Side-chain edits to a minibinder against a pentacotripeptide-repeat region

The target was the pentacotripeptide-repeat region of a PRORP domain-containing protein from Pentapetalae.

Target sequence: MIEKKGVSGARYAFELLVNAYCCKNRAMDACNLLHDYVRQNHLCPWQTTYKVLISKLLVQGAFKDALNLLGLMQSHGIPPHIDPFFEFVSKSGTGDDAIAFMNAMTTKKFPSISVALRLFKALFKAQRHDEAQDFLSNIPIYIRNRDDVLNLFCSKKFSKDTTTTTVSV

Starting binder sequence: MEEKIAMLRKLRASIALNERRLARVPDPNSEEARKIRKTLRLLRSTAQEWYEDIIRDMREAMNN

Backbone model:
Amino acid sequence: MIEKKGVSGARYAFELLVNAYCCKNRAMDACNLLHDYVRQNHLCPWQTTYKVLISKLLVQGAFKDALNLLGLMQSHGIPPHIDPFFEFVSKSGTGDDAIAFMNAMTTKKFPSISVALRLFKALFKAQRHDEAQDFLSNIPIYIRNRDDVLNLFCSKKFSKDTTTTTVSV
Amino acid sequence: MEEKIAMLRKLRASIALNERRLARVPDPNSEEARKIRKTLRLLRSTAQEWYEDIIRDMREAMNN
């Protein structure tokens, strides 16, 4: 582990407040504090601080706020833990949440295909076929037209509403 | 109980540290001073909440 010799009183106080707020089920307040702190101070909280806060936000159903933190982690080059987001979508999230998560995992020009496939599988496993169809309709065409995506929908339910267009990737 | 006491100690130590930082800022109306005062308000409020939780837990333990 890297020595904490660069930790300032402001950074340590921030980490304490985030942890304390999470213990009090005030994860939303901690999230707002984190966004203000990072934006105004150009400091990067530790990965473990993000992990704790994201976990609490997801337990409380604040998926959009957890995604904003995921985006912030990526913009600062901090590898995020994505498994809790898949778990949320499969258990309590909506198809719109799945779309938002896929878009948040776009670290380059192209959304992650593996994230989309895992989301489809999670929705089917949860017997949420209509939401999976809505998700399919709202993702980029180059993901929608993949053989492995089409095969997944054929194995669960044959879809005759196939919209195929020529798209730039 | 013990983890709550540890958190309160850390909060109080951070309060003391930030009070010293504030005293060293030359301009009390600077952006730096404002940020430290905001941090102190949050730290003090949070420390009070944890103190009250510890007192509540001690009462429950004595009733056990």

All structures were computed rather than measured, and every effect on binding is a prediction drawn from them.

1. The first mutant made the edits M7F, S14Y and N18V in the starting binder, which served as the initial template. Binder M7 had rested on target N19 and A20, while binder S14 and N18 only grazed the surface around target A13. Of the two designs, the template was predicted to be the far better binder. The mutant could not be placed on the target with confidence, so no contact explained the loss.

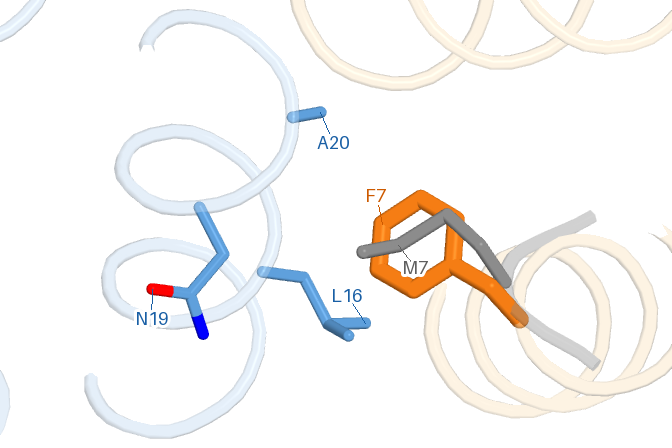
M7F laid onto the template's pose, with the old side chain gray, the new one orange and target L16, N19 and A20 blue. Only one of the repeated predictions is pictured each time, with dashes for its possible hydrogen bonds; a bond that most other predictions lack is treated as absent in the text.

2. K4L and R21L in the first helix were combined with T39L and T46I in the second. Binder K4 had no stable contact, R21 and T39 brushed the target, and T46 lay against target L17. With these edits, the binder was predicted to bind more tightly, and it became the template. Binder L21 reached target G6, L39 met target A10, and I46 covered target L17, A20 and Y21, while binder L4 stayed free. Nonpolar side chains probably suited this largely nonpolar surface, although no edit was tested alone.

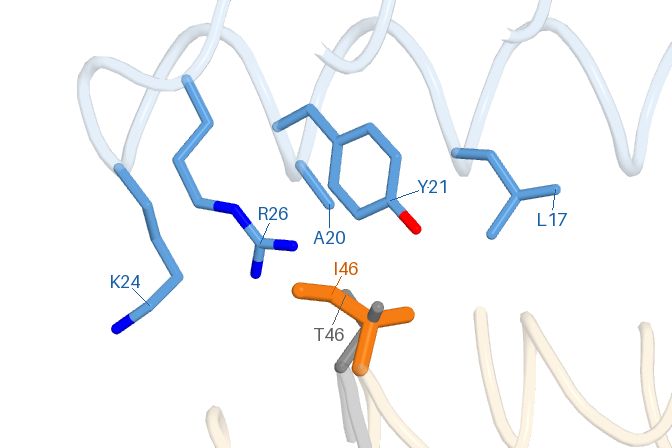
T46I beside target L17, A20, Y21, K24 and R26.

3. The next edits were K38R, L42Y and W50Y. Binder K38 had hydrogen-bonded to target Q40, L42 had touched target L17 and L33, and W50 had covered target A20, C23 and K24. Introducing them improved predicted binding, and all three were carried forward. Binder R38 hydrogen-bonded to target Q40 and N41, and the tyrosine at 42 kept the leucine's partners. Binder Y50 lay on target A20 and K24 and hydrogen-bonded to the backbone of that alanine. The added polar bonds plausibly contributed to the gain.

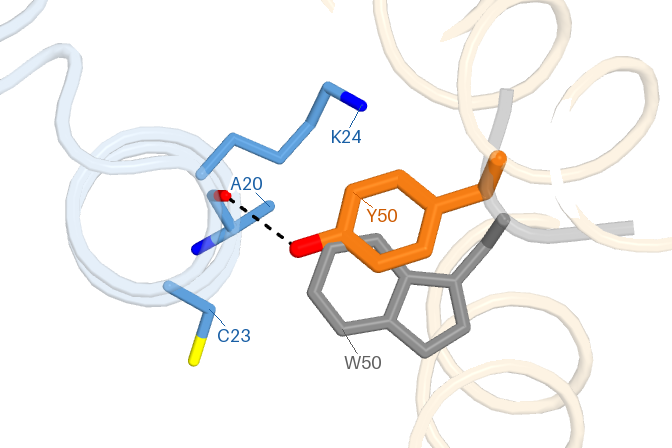
W50Y with target A20, C23 and K24.

4. S14L and N18Y enlarged two binder residues that skimmed target A13, while Y50S removed the ring lying on target A20 and K24. Between template and mutant, the prediction favored the template by a wide margin. No reliable complex emerged. Serine was probably too short to replace both the packing and the hydrogen bond of tyrosine, though the other edits may have shared the blame.

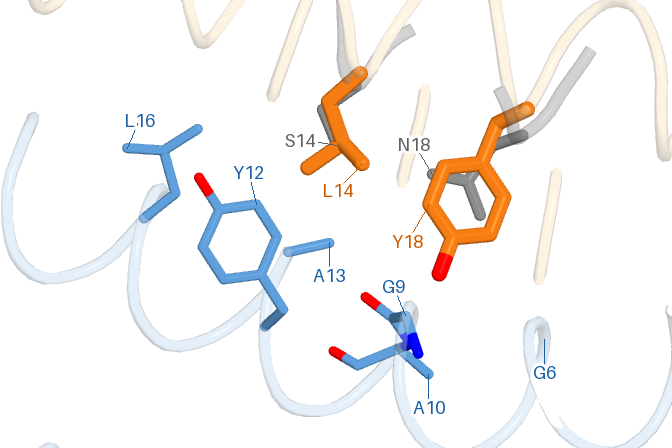
N18Y and S14L near target G9, Y12, A13 and L16.

5. This mutant carried K10L, L11Q and E49D. Binder K10 and L11 had both leaned on target L16, and binder E49 had formed a salt bridge with target R26. With these edits, the binder was expected to bind far less tightly. Its placement was uncertain, but glutamine may have been too polar for a leucine's site, and the shorter aspartate may have fallen short of the arginine.

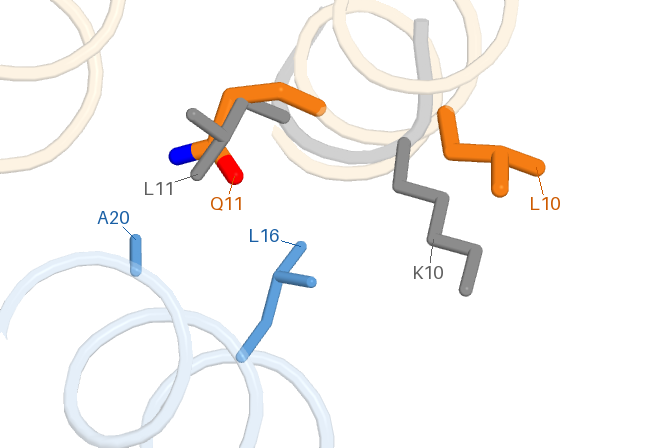
L11Q and K10L laid onto the template's pose beside target L16 and A20.

6. N18G, E32K, R38A and Y42R were made together. Binder N18 and E32 had little or no contact, R38 had bonded to target Q40 and N41, and Y42 had lain on target L17 and L33. The edits brought essentially no shift in predicted binding, and the template was kept. Binder A38 lost the hydrogen bonds, R42 retained both leucine contacts, presumably through its aliphatic stem, and I46 picked up target L17. The bonds at 38 were apparently either dispensable or compensated.

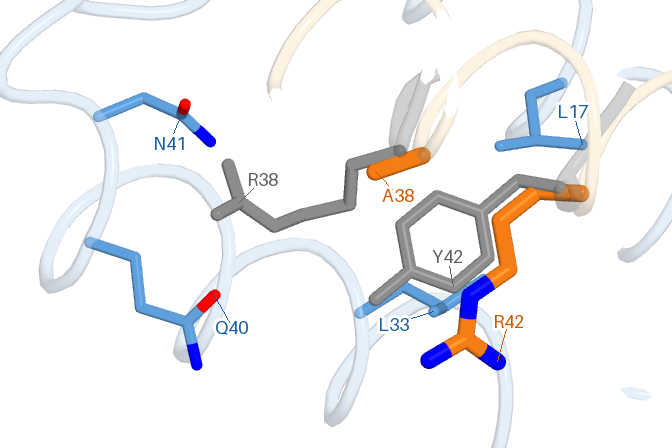
Y42R and R38A with target L17, L33, Q40 and N41.

7. In N18D, R38E, L39V and Y42T, three of those positions were revisited along with binder L39, which had sat on target A10 and A13. Of the two, the template was by far the better predicted binder. Binder E38 made no lasting contact, D18 and V39 only brushed target A13, and T42 exchanged target L33 for Y21. Shorter side chains probably loosened the packing, and the new glutamate may have been unwelcome near target D36.

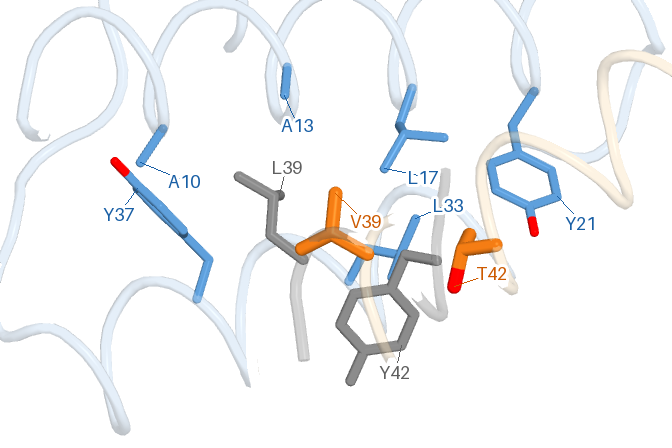
Y42T and L39V among target A10, A13, L17, Y21 and L33.

8. M7L, L43I and Y50Q came next. Binder M7 had touched target N19 and A20, L43 had rested on target A13 and L17, and Y50 had engaged target A20 and K24. So edited, the binder was computed to bind much less tightly. No trustworthy pose was found. Loss of the aromatic ring was one plausible cause, but even the two conservative edits altered side-chain shape.

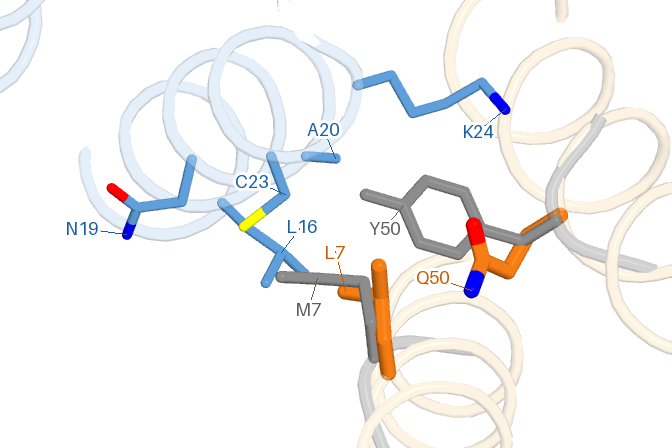
M7L and Y50Q overlaid on the template's pose, with target N19, A20, C23 and K24.

9. K35R, L39E and Y50R all fell on the second helix. The old residues had contacted target N41, target A10 and A13, and target A20 and K24, respectively. Introducing these edits gave a steep decline in predicted binding. The binding mode was unresolved, although burying a glutamate against two alanines would probably have been costly.

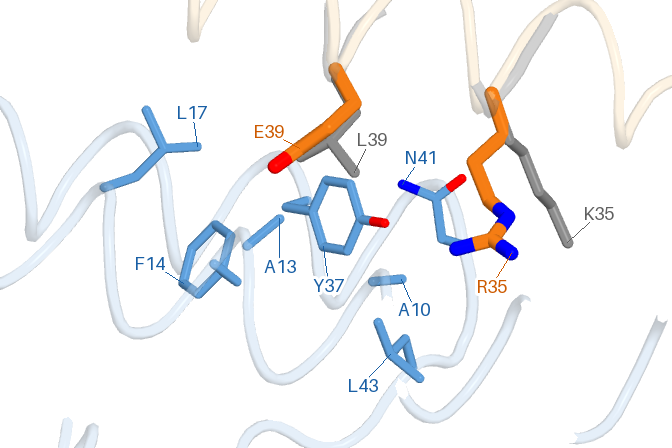
L39E and K35R laid onto the template's pose near target A10, A13, Y37 and N41.

10. This mutant combined E31K, E32K, R38K and L39A. The binder's two glutamates had been at most marginal contacts, whereas R38 had bonded to target Q40 and N41, and L39 had covered target A10 and A13. The stronger binder in the models was the template, by a large margin. The mutant had no dependable placement. Since an earlier mutant had tolerated E32K and the loss of R38, suspicion fell mainly on the truncated leucine or on E31K.

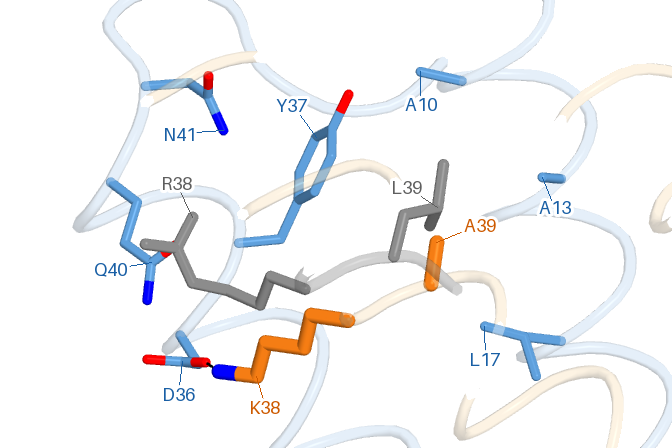
R38K and L39A with target A10, A13, Y37, Q40 and N41.

11. The edits here were K10A, S14M, K35Q and Y42K. Binder K10 had pressed on target L16, S14 had grazed target A13 and L16, K35 had met target N41, and Y42 had covered target L17 and L33. With all four, the binder was predicted to hold the target far less tightly. Alanine at 10 could have left target L16 less covered, but without a credible complex the cause remained open.

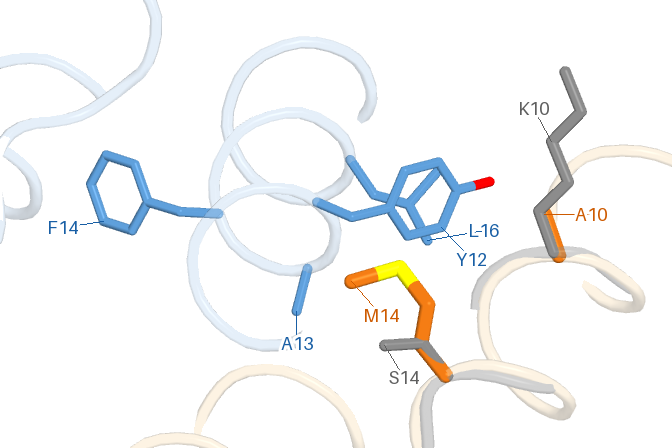
S14M and K10A overlaid on the template's pose beside target Y12, A13, F14 and L16.

12. M7Y, K35N and I46E were tried together. Binder M7 had lain on target N19 and A20, K35 on target N41, and I46 on target A20, Y21 and K24. The result was a large drop in modelled binding. The mutant was not reliably positioned. Glutamate at 46 may have put a charge where nonpolar packing was needed, and tyrosine at 7 may have been too bulky.

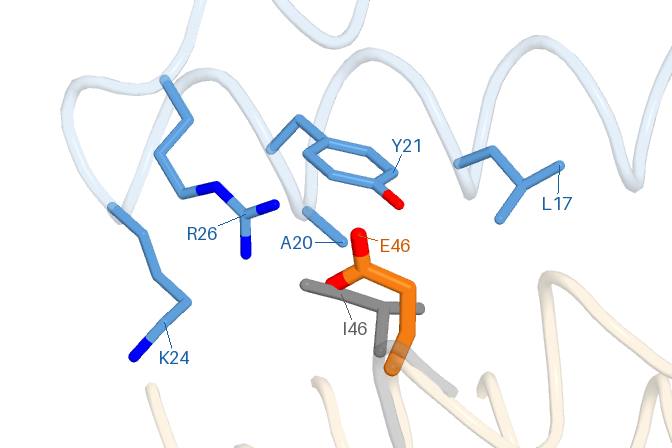
I46E laid onto the template's pose among target L17, A20, Y21, K24 and R26.

13. Y42I, I46Y and Y50M altered successive turns of the second helix, which together had covered target L17, A20, Y21, K24 and L33. Of the pair, the template was predicted to bind far better. No convincing arrangement was obtained for the mutant. All three replacements were largely hydrophobic, which suggested that shape mattered along this strip as well as nonpolar character.

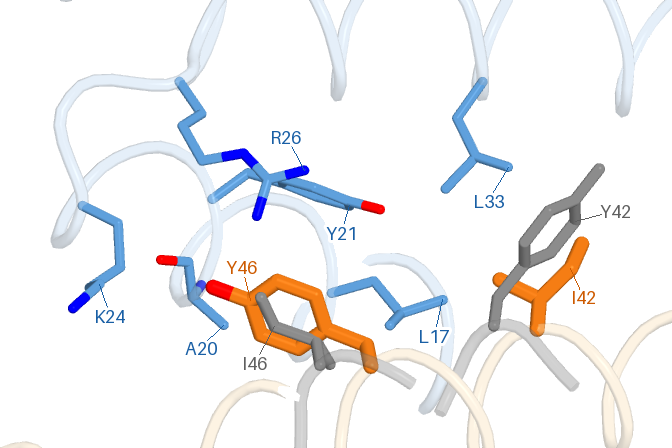
I46Y and Y42I with target L17, A20, Y21, K24 and L33.

14. The next mutant carried K10R, E32I and Y50V. Binder K10 had touched target L16, E32 had lacked a stable partner, and Y50 had engaged target A20 and K24. With these edits, the binder was expected to bind much more weakly. Binder R10 kept target L16 and I32 reached target G6, but binder V50 had no lasting contact and L11 slipped off target L16. Gains at the edge apparently could not offset these losses.

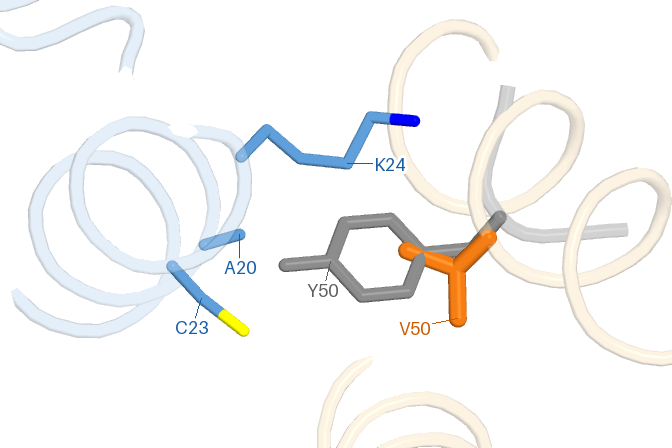
Y50V beside target A20, C23 and K24.

15. K35R, L39T, Y42L and Y50T ran along the second helix, whose old side chains had contacted target N41, A10, L33 and A20, respectively, among others. Introducing them produced a decline in predicted binding, though not a steep one. Binder R35 and T50 hydrogen-bonded to target N41 and K24, but binder T39 only skimmed target A13, L42 lost target L33, and L11 lost target A20. The new polar bonds seemed insufficient to repay the lost packing.

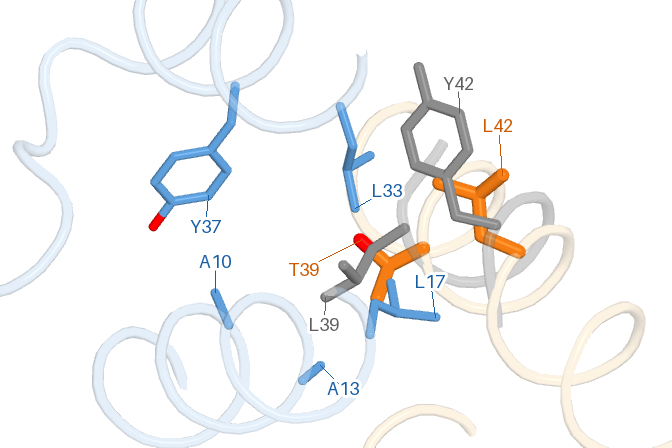
L39T and Y42L with target A10, A13, L17, L33 and Y37.

16. M7E, K10I, E32P and L39M spanned both helices. Binder M7 and K10 had covered target L16, N19 and A20, binder E32 had been free, and L39 had sat on target A10 and A13. The comparison went to the template, whose predicted binding was far stronger. The mutant's pose was too uncertain to interpret. A charge at a packing position and a helix-disrupting proline were both possible causes.

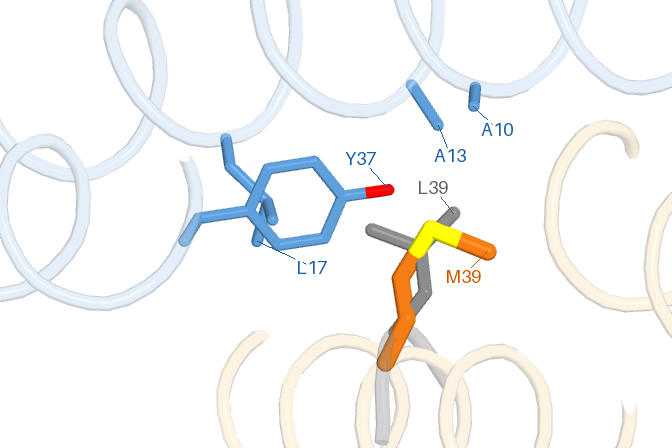
L39M overlaid on the template's pose near target A10, A13, L17 and Y37.

17. This mutant joined S14M, K35L and Y42K. Binder S14 had brushed target A13 and L16, K35 had touched target N41, and Y42 had lain on target L17 and L33. With these edits, the binder was predicted to bind more tightly, and it became the template. Binder M14 packed against target Y12, A13 and L16, L35 spread over target A10, Y37 and N41, and binder K42 kept both leucine contacts. Binder R38 added a backbone hydrogen bond with target Y37, and L39 traded target A13 for F14. Broader nonpolar contact was the likely benefit. Mutant 11 had also carried S14M and Y42K, so the different outcome lay in keeping binder K10, in having leucine rather than glutamine at 35, or in both.

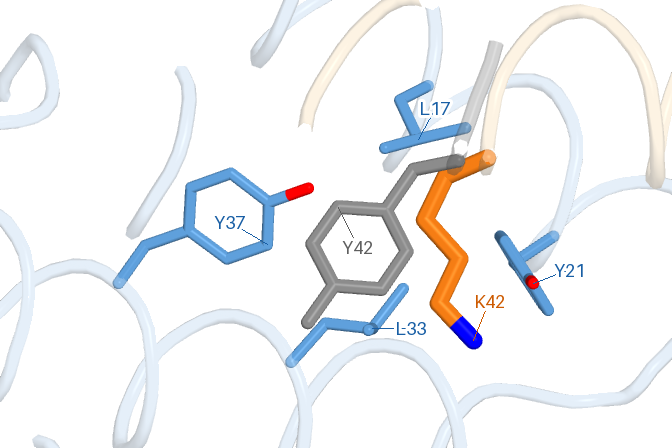
Y42K with target L17, Y21, L33 and Y37.

18. N18F, E32L and I55V followed. Binder N18 had grazed target A13, E32 had grazed target G6, and I55 had no regular partner. Introducing them left predicted binding about the same, and they were not retained. Binder F18 settled on target G9 and A13, and L32 on target E3 and G6, while binder V55 remained free. The contacts did not explain why this extra packing brought no gain.

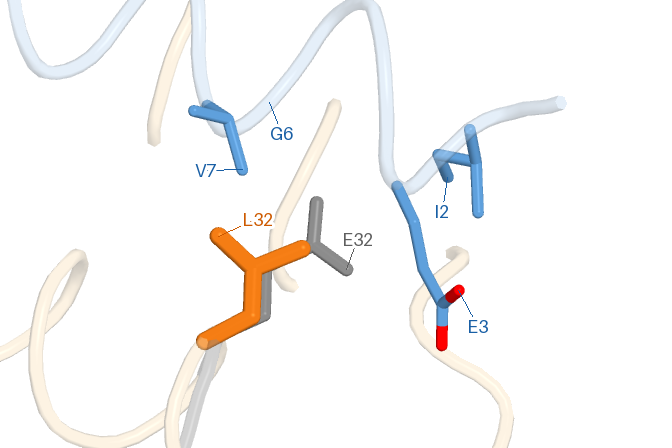
E32L near target I2, E3, G6 and V7.

19. R38I, L43F and Y50I were made together. Binder R38 had formed a salt bridge with target D36 and hydrogen bonds with target Y37 and N41, L43 had touched target L17, and Y50 had engaged target A20 and K24. Of the two, the template was the far better predicted binder. The mutant shifted on the target. Binder F43 covered target A13, L16 and L17, and binder I50 packed without the backbone bond, but I38 made no stable contact and L35 lost its partners. The bulky phenylalanine, the missing polar anchors, or both may have displaced the helix.

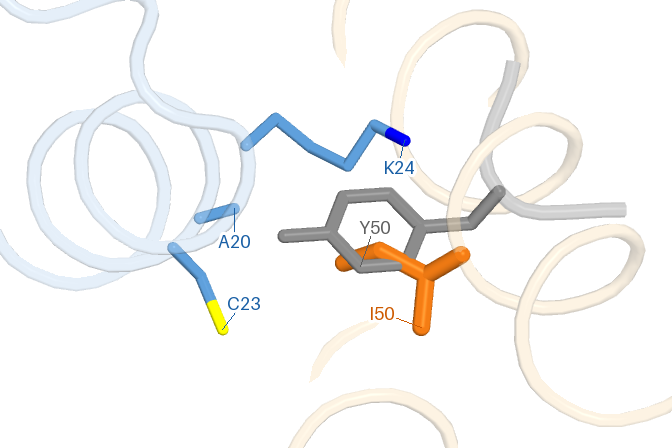
Y50I beside target A20, C23 and K24.

The best design overall was mutant 17, which was predicted to bind far better than the start and had a confidently modelled interface. Its net edits were K4L, S14M, R21L, K35L, K38R, T39L, L42K, T46I and W50Y.

Final binder sequence: MEELIAMLRKLRAMIALNERLLARVPDPNSEEARLIRRLLRKLRSIAQEYYEDIIRDMREAMNN

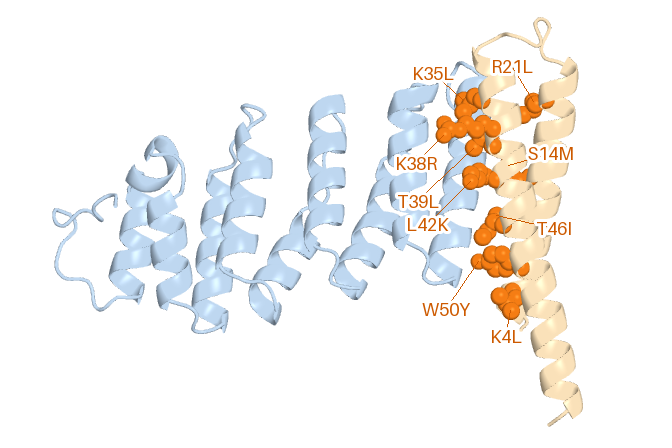
The whole final complex, with the target pale blue, the binder pale orange and the side chains that differ from the start as orange spheres.

The predictions favored a nonpolar binding face with polar anchors at its ends, although edits always came in groups and each preference is therefore an inference. On the binder's second helix, they favored leucines at 35 and 39 against target A10 and Y37, leucine at 43 on target L17, and isoleucine at 46 on target A20, Y21 and K24. Position 42 accepted tyrosine, arginine or lysine, each able to span target L17 and L33. On the first helix, binder M7, K10, L11 and M14 supplied carbon-rich side chains to cover the target from Y12 to A20. The anchors were binder Y50 on the backbone of target A20, binder E49 and D53 paired with target R26 and K24, and, less certainly, binder R38 beside target D36, Y37 and N41.

The predictions disfavored every mutant that replaced binder M7, K10, L39, I46 or Y50, even conservatively. They argued against shortening these side chains or placing acids at 7, 39 or 46, and they gave no clear reward for extra hydrophobic bulk at the peripheral positions 18 and 32.